Student: The target is the bacterial AmmeMemoRadiSam system protein A.

Target sequence: MLNEKQGNILLRLARQTIAKHLNLPVSEPVEEVELADPGLQAKRGVFVTLNKHGALRGCIGSLVGQESIIDGVRRHALNAAFHDSRFPPVTADEVPSLRIDVSVLSEPRPLEYRDDQDLVRKLRPHVDGVILRAPGGAGATFLPQVWDQLPDPQLFLSRLCLKAGLPQMAWQSGQLEIDTYQVQHFEEKE

Starting minibinder: NFLNPEERREFDREKDEFLEKLRNLESPQEFRELKREAEELKRKFQGKPAQRELGRLMRLFFEFQ

A model of the two together, with the target as the first chain:
């Protein structure tokens, strides 16, 4: 996965992108050689989260990587700052009060399992995000942070089934397709 | 924008009630109803710091189908 140096590049890129859009000076510019990092050219889902005074100020991202991490961070930094309909656009005077988080999702991978007991054993609480799909097309996703509230894998799966519009015990059938993924979080220091 | 003690108690109560309901749901219909209740609760706290904290919690369960 990404290391601390790569995470630092992404945080600086997000801040730089917002600052440049507002015609503000950039305090820690990202260099072209840093953008060429092969790990940051990979296609991954990313989220950019803006916090202000400890509260959400904007958050936009994609679960599916149709663009490089670099391009995704640029685009979603602008979207979180200026195109999150829950909030007015960020203003220049707010920028010093922002704290930026970047989340990078791994490529989802199929989780092979024999039966419901094996599925429960293979899920890793606090590690795995889960994408659930039924043969009829119903599906839903939980991010790994959901484990903080639902640490029991059976309860986690049952609530995910309900989110997908399925009976709460549908995961016991062995018929659901399960993909797992992980999320790396990088956050600016206060 | 820190929660004051009164707001903290209200937020903790609303959060605990929401999570208890979530843990006890039995049907997709109840899940959708809980989503509607969460949206109403967010409106109750419109313009208050608690609205944003509740919104963050509720996004975990209802966003990104």

Tutor: Every structure and outcome here comes from a computational prediction, not from an assay.

Student: Binder F31, in helix 2, rests against target L162 and K163. What does F31Y do?

Tutor: It comes out ahead in the prediction and becomes the parent. Tyrosine touches the same residues, so the contacts don't explain the gain.

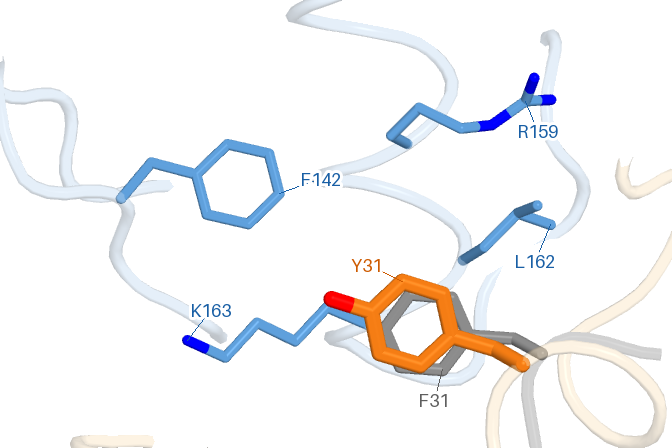
F31Y beside target L162 and K163, with the old side chain gray, the new one orange and target residues blue. The close-ups each come from a single predicted structure, whose polar contacts are dashed; the description keeps to bonds found in a majority of the models.

Student: Y31 keeps those neighbors, and binder F64 meets target F47, L63 and L143. What about Y31I/F64V?

Tutor: This mutant is expected to be a far weaker binder, so the parent stays. No reliable bound arrangement emerges. Losing both rings may remove too much packing, though neither mutation is isolated.

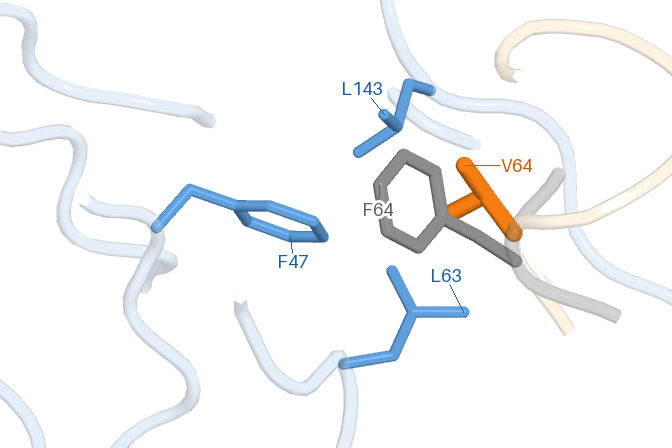
F64V with target F47, L63 and L143.

Student: R23, in helix 1, touches target L155 and hydrogen-bonds with Q149 and R159. And R23Y?

Tutor: It is predicted to diminish binding greatly. Tyrosine keeps those contacts and adds target L150, but binder L19, E63 and F64 each lose an interaction. The ring may shift how the binder sits.

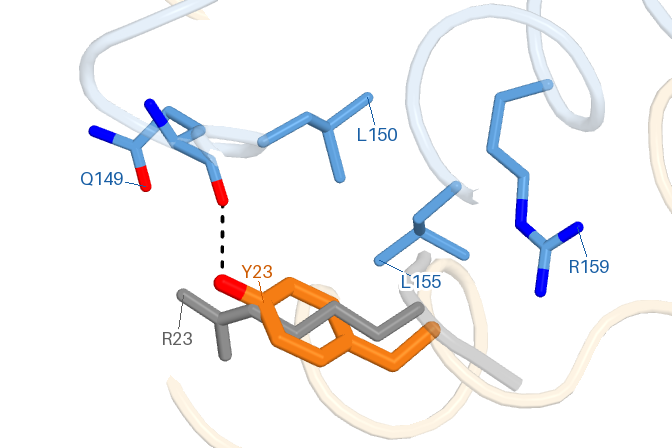
R23Y with target Q149, L150, L155 and R159.

Student: Binder E63 forms a salt bridge with target R86. How does E63N fare?

Tutor: It comes out behind in the prediction. The backbone hydrogen bond to target K163 survives, but neutral asparagine loses the bridge, suggesting that the negative charge matters.

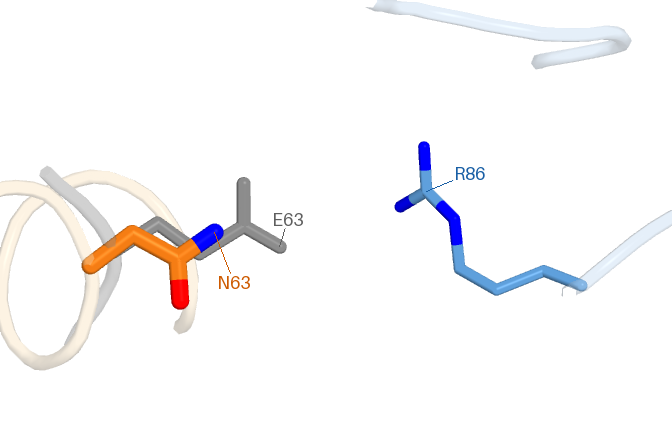
E63N with target R86.

Student: K42 grazes target R86, while R52 contacts target G54 and A55. What happens with K42M/R52E?

Tutor: Predicted binding is about level, and the parent stays. M42 leans on target R86, and E52 moves to target L56 and F87, perhaps trading one modest contact for another.

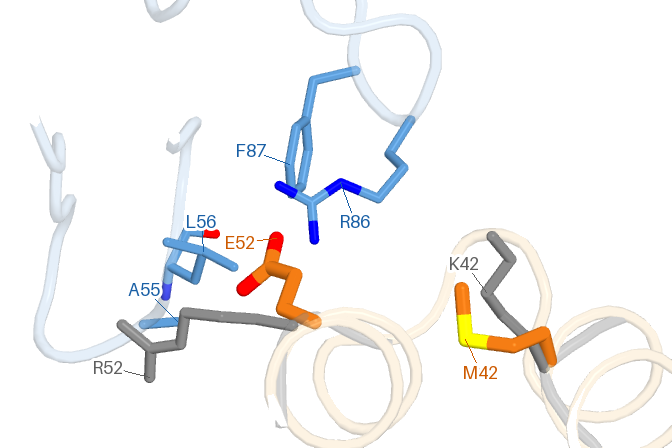
K42M/R52E with target A55, L56, R86 and F87, the old binder overlaid on the new pose.

Student: With R52 still there, and L60 against target Q145 and V146, what about R52A/L60K?

Tutor: The mutant falls far behind in the prediction, with no dependable placement on the target. Putting a charge where leucine meets valine could be costly, but R52A may contribute.

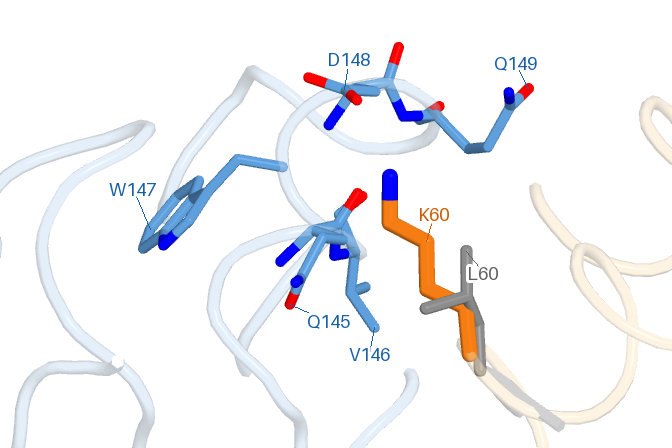
L60K overlaid on the parent's pose, near target Q145 and V146.

Student: The backbones of L22 and R23 hydrogen-bond to target R159, while A38 has no steady partner. What of L22F/R23Y/A38N?

Tutor: Much weaker binding is expected. Both rings reach target L150, but binder L19, R52 and R59 lose packing. R23Y was already damaging alone and could account for this.

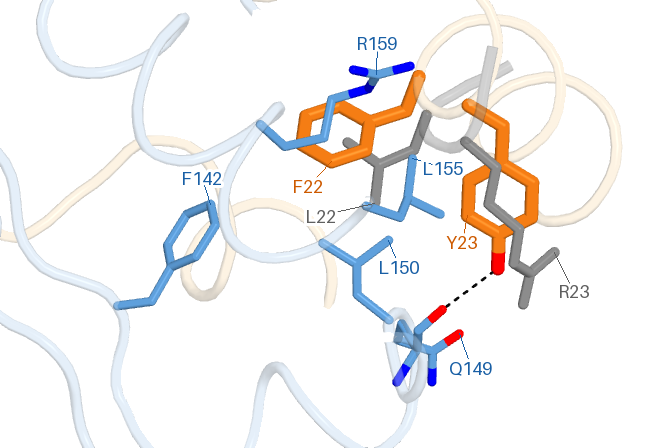
L22F/R23Y with target Q149, L150, L155 and R159.

Student: E37 makes no lasting contact, and binder R59, in helix 3, touches target C59. How about E37D/R59F?

Tutor: The pair is predicted to boost binding and is carried forward. F59 nestles against target F47, C59 and L143, a hydrophobic patch that probably suits a ring better than a charge. E37D's share isn't separated.

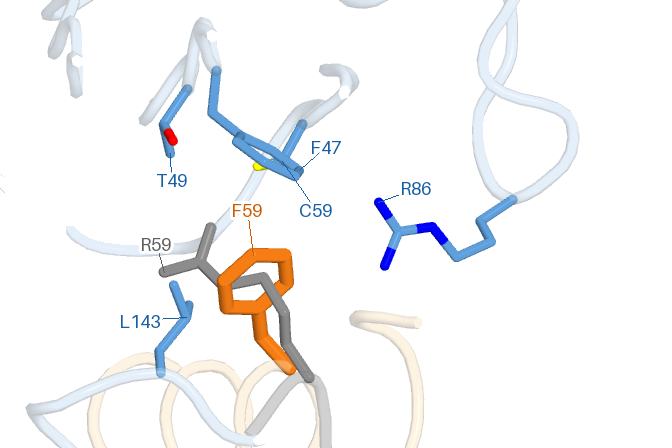
R59F with target F47, C59 and L143.

Student: Y31 lies on target L162 and K163, and E63 pairs with target R86. What does Y31W/E63S give?

Tutor: A weaker predicted binder. Tryptophan additionally reaches target F142 and R159, but the salt bridge goes, and the binder's tail loses contacts with target T141. Those losses may outweigh the extra packing.

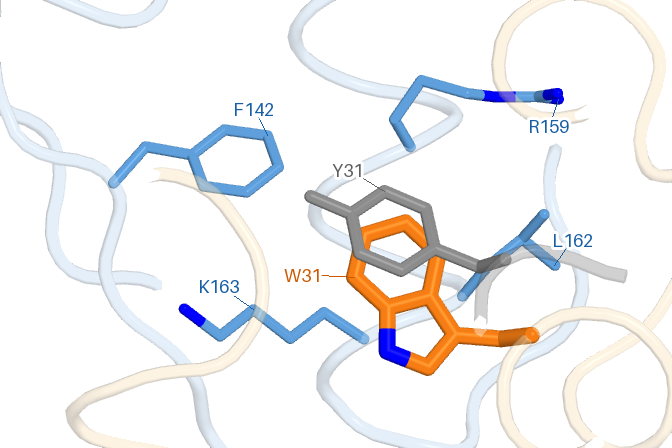
Y31W with target F142, R159, L162 and K163.

Student: F59 covers its hydrophobic patch, and Q65's backbone hydrogen-bonds to target T141. And F59V/Q65R?

Tutor: This one comes out behind in the prediction. R65 still bonds to target T141, but V59 merely brushes target R86. Uncovering the patch is the likelier cause, though unproven.

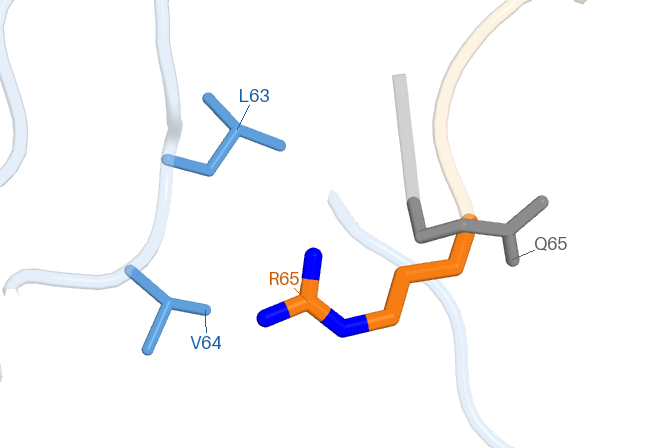
Q65R near target L63 and V64, the old binder overlaid on the new pose.

Student: K48 touches target H53, while P49 and M58 have no steady target contacts. What about K48A/P49D/M58F?

Tutor: It is expected to be a stronger binder and becomes the parent. A48 only skims the target, and D49 and F58 gain no steady partners. Elsewhere, R52 and Q65 gain hydrogen bonds to the backbones of target G54 and G139, and L25 regains target L162. The benefit may be indirect, and no single mutation can be credited.

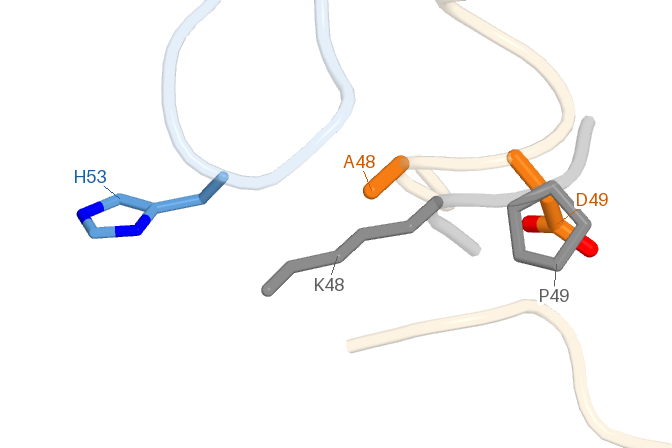
K48A/P49D with target H53.

Student: Y31 still sits on target L162 and K163. What does reverting it with Y31F do?

Tutor: Predicted binding is essentially unchanged, so Y31 stays. The contacts match, suggesting that the hydroxyl adds little in this parent, despite the earlier gain.

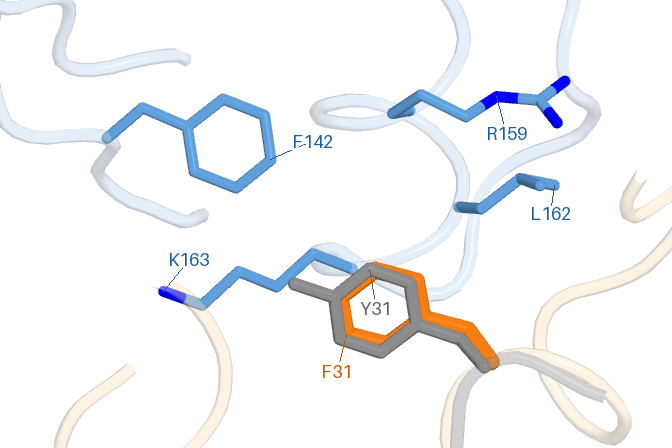
Y31F with target L162 and K163.

Student: L60 contacts target L143, Q145 and V146, and F64 contacts target L63, T141 and L143. How does L60W/F64W do?

Tutor: The mutations are predicted to diminish binding. W64 keeps its partners, but W60 retains only Q145, and binder R56 loses its salt bridge to target D148. Tryptophan may fit poorly in leucine's place.

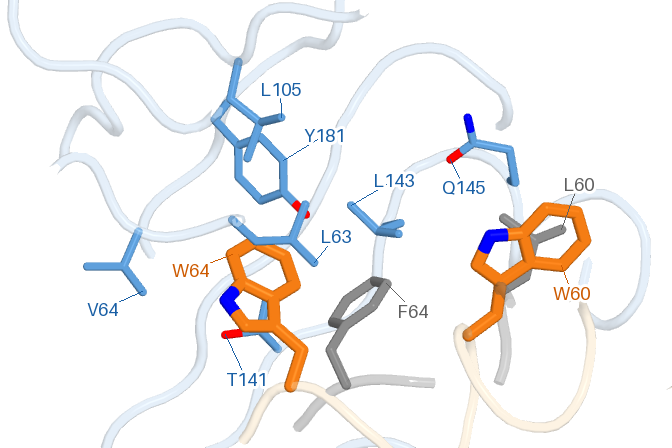
L60W/F64W with target L63, T141, L143 and Q145.

Student: P28 and Y31 share target L162, while F61 meets target F142, V146, Q149 and L150. What about P28L/Y31D/F61L?

Tutor: It comes out far behind in the prediction. L28 trades target G165 and L166 for Q168, D31 leaves target L162, and L61 hardly reaches the surface. A new salt bridge from D31 to target R159 apparently cannot replace the lost packing.

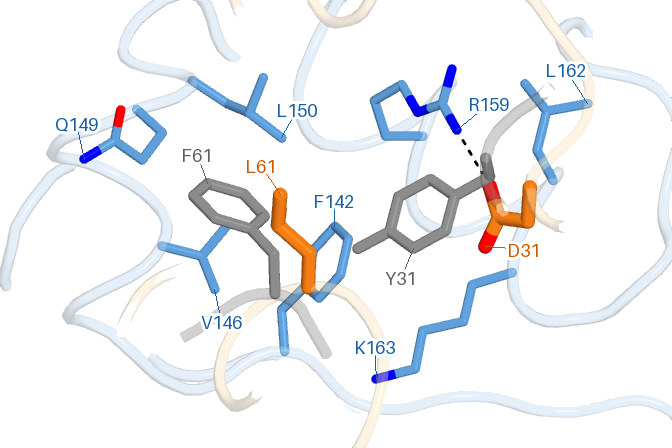
Y31D/F61L with target F142, V146, R159 and L162.

Student: L60 and F64 share target L143, and E63 bridges to target R86. What happens with L60F/E63K/F64Y?

Tutor: Predicted binding drops sharply. F60 loses target V146, Y64 loses target T141 and L143, and the salt bridges from binder positions 56 and 63 vanish. Lysine may also repel target R86, but the effects can't be separated.

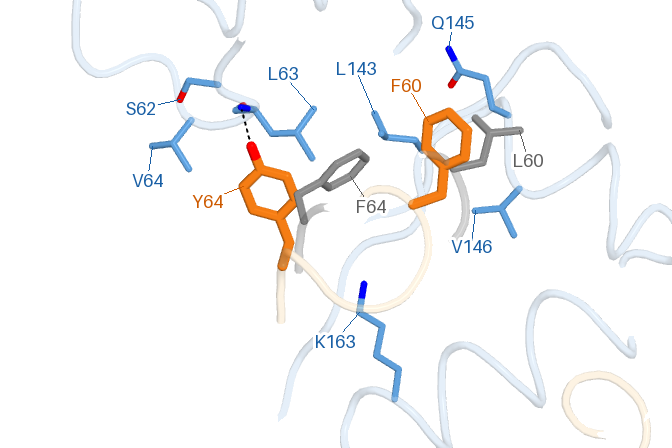
L60F/F64Y with target L63, L143, Q145 and V146.

Student: L19 touches target Q149, R52 hydrogen-bonds to target G54, and R56 pairs with target D148. And L19T/R52Y/R56Q?

Tutor: A weaker binder is expected. Y52 settles on target A55 and L56, but T19 only grazes its partner, and both arginine interactions disappear. The new packing probably doesn't cover those losses.

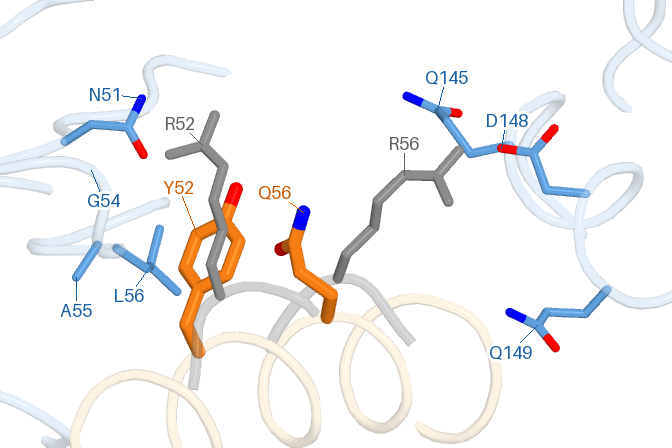
R52Y/R56Q with target G54, A55, L56 and D148.

Student: What about Y31E alone, replacing the ring against target L162 and K163?

Tutor: It is predicted to diminish binding greatly. Glutamate scarcely contacts either residue. Despite the lysine's charge, this site seems to favor a ring lying across the side-chain carbons.

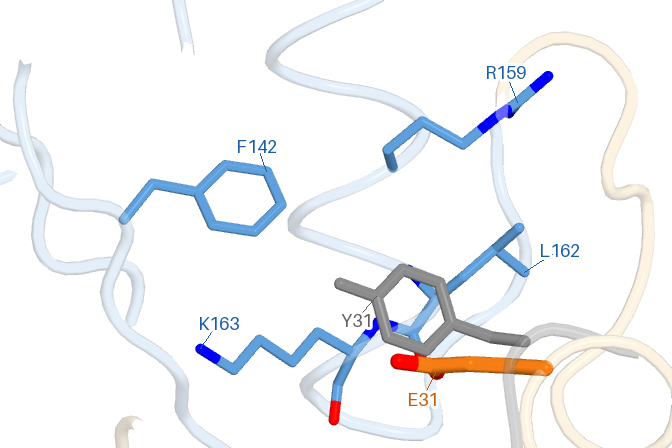
Y31E with target R159, L162 and K163.

Student: Y31 rests on target L162, L60 on target V146, and Q65 hydrogen-bonds to the backbones of target G139, T141 and K163. How does Y31D/L60Y/Q65L fare?

Tutor: It lands far behind in the prediction, with no trustworthy pose to read contacts from. The acid at 31 is a plausible cause, given Y31E, though the other mutations may add to the loss.

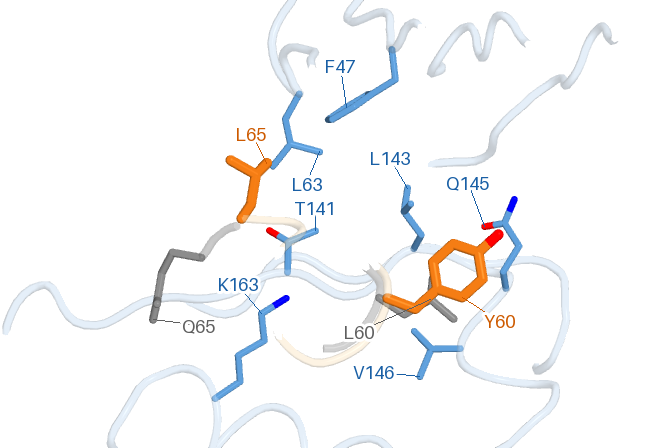
L60Y/Q65L with target T141, L143, V146 and K163.

Student: Which design is best overall?

Tutor: The one carrying F31Y/E37D/K48A/P49D/M58F/R59F. It is expected to be a far stronger binder than the start, and its interface is confidently predicted.

Final sequence: NFLNPEERREFDREKDEFLEKLRNLESPQEYRELKRDAEELKRKFQGADAQRELGRLFFLFFEFQ

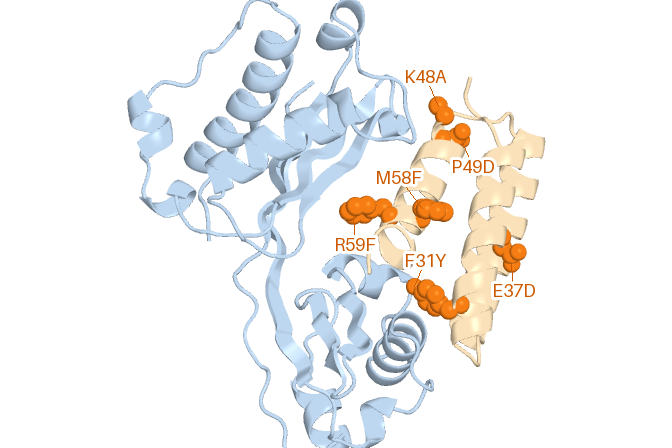
The final complex, with the target pale blue, the binder pale orange and side chains that differ from the start as orange spheres.

Student: So what does this target want from a binder?

Tutor: The predictions favor a hydrophobic face on helix 3 and the tail: F59 on target F47, C59 and L143, L60 on target V146, F61 on target F142 and L150, and F64 on target L63. They also favor tyrosine or phenylalanine at 31, against target L162 and K163.

Around that packing, they favor arginine at 23 and an acid at 63 facing target R86. The best design also keeps R56 paired with target D148, and Q65 bonded to the target backbone.

They disfavor an acid at 31, tyrosine at 23 and loss of the negative charge at 63. Shrinking the rings at 59, 61 or 64, or putting lysine or an aromatic residue at 60, also looks unfavorable, though that evidence comes only from combined mutations.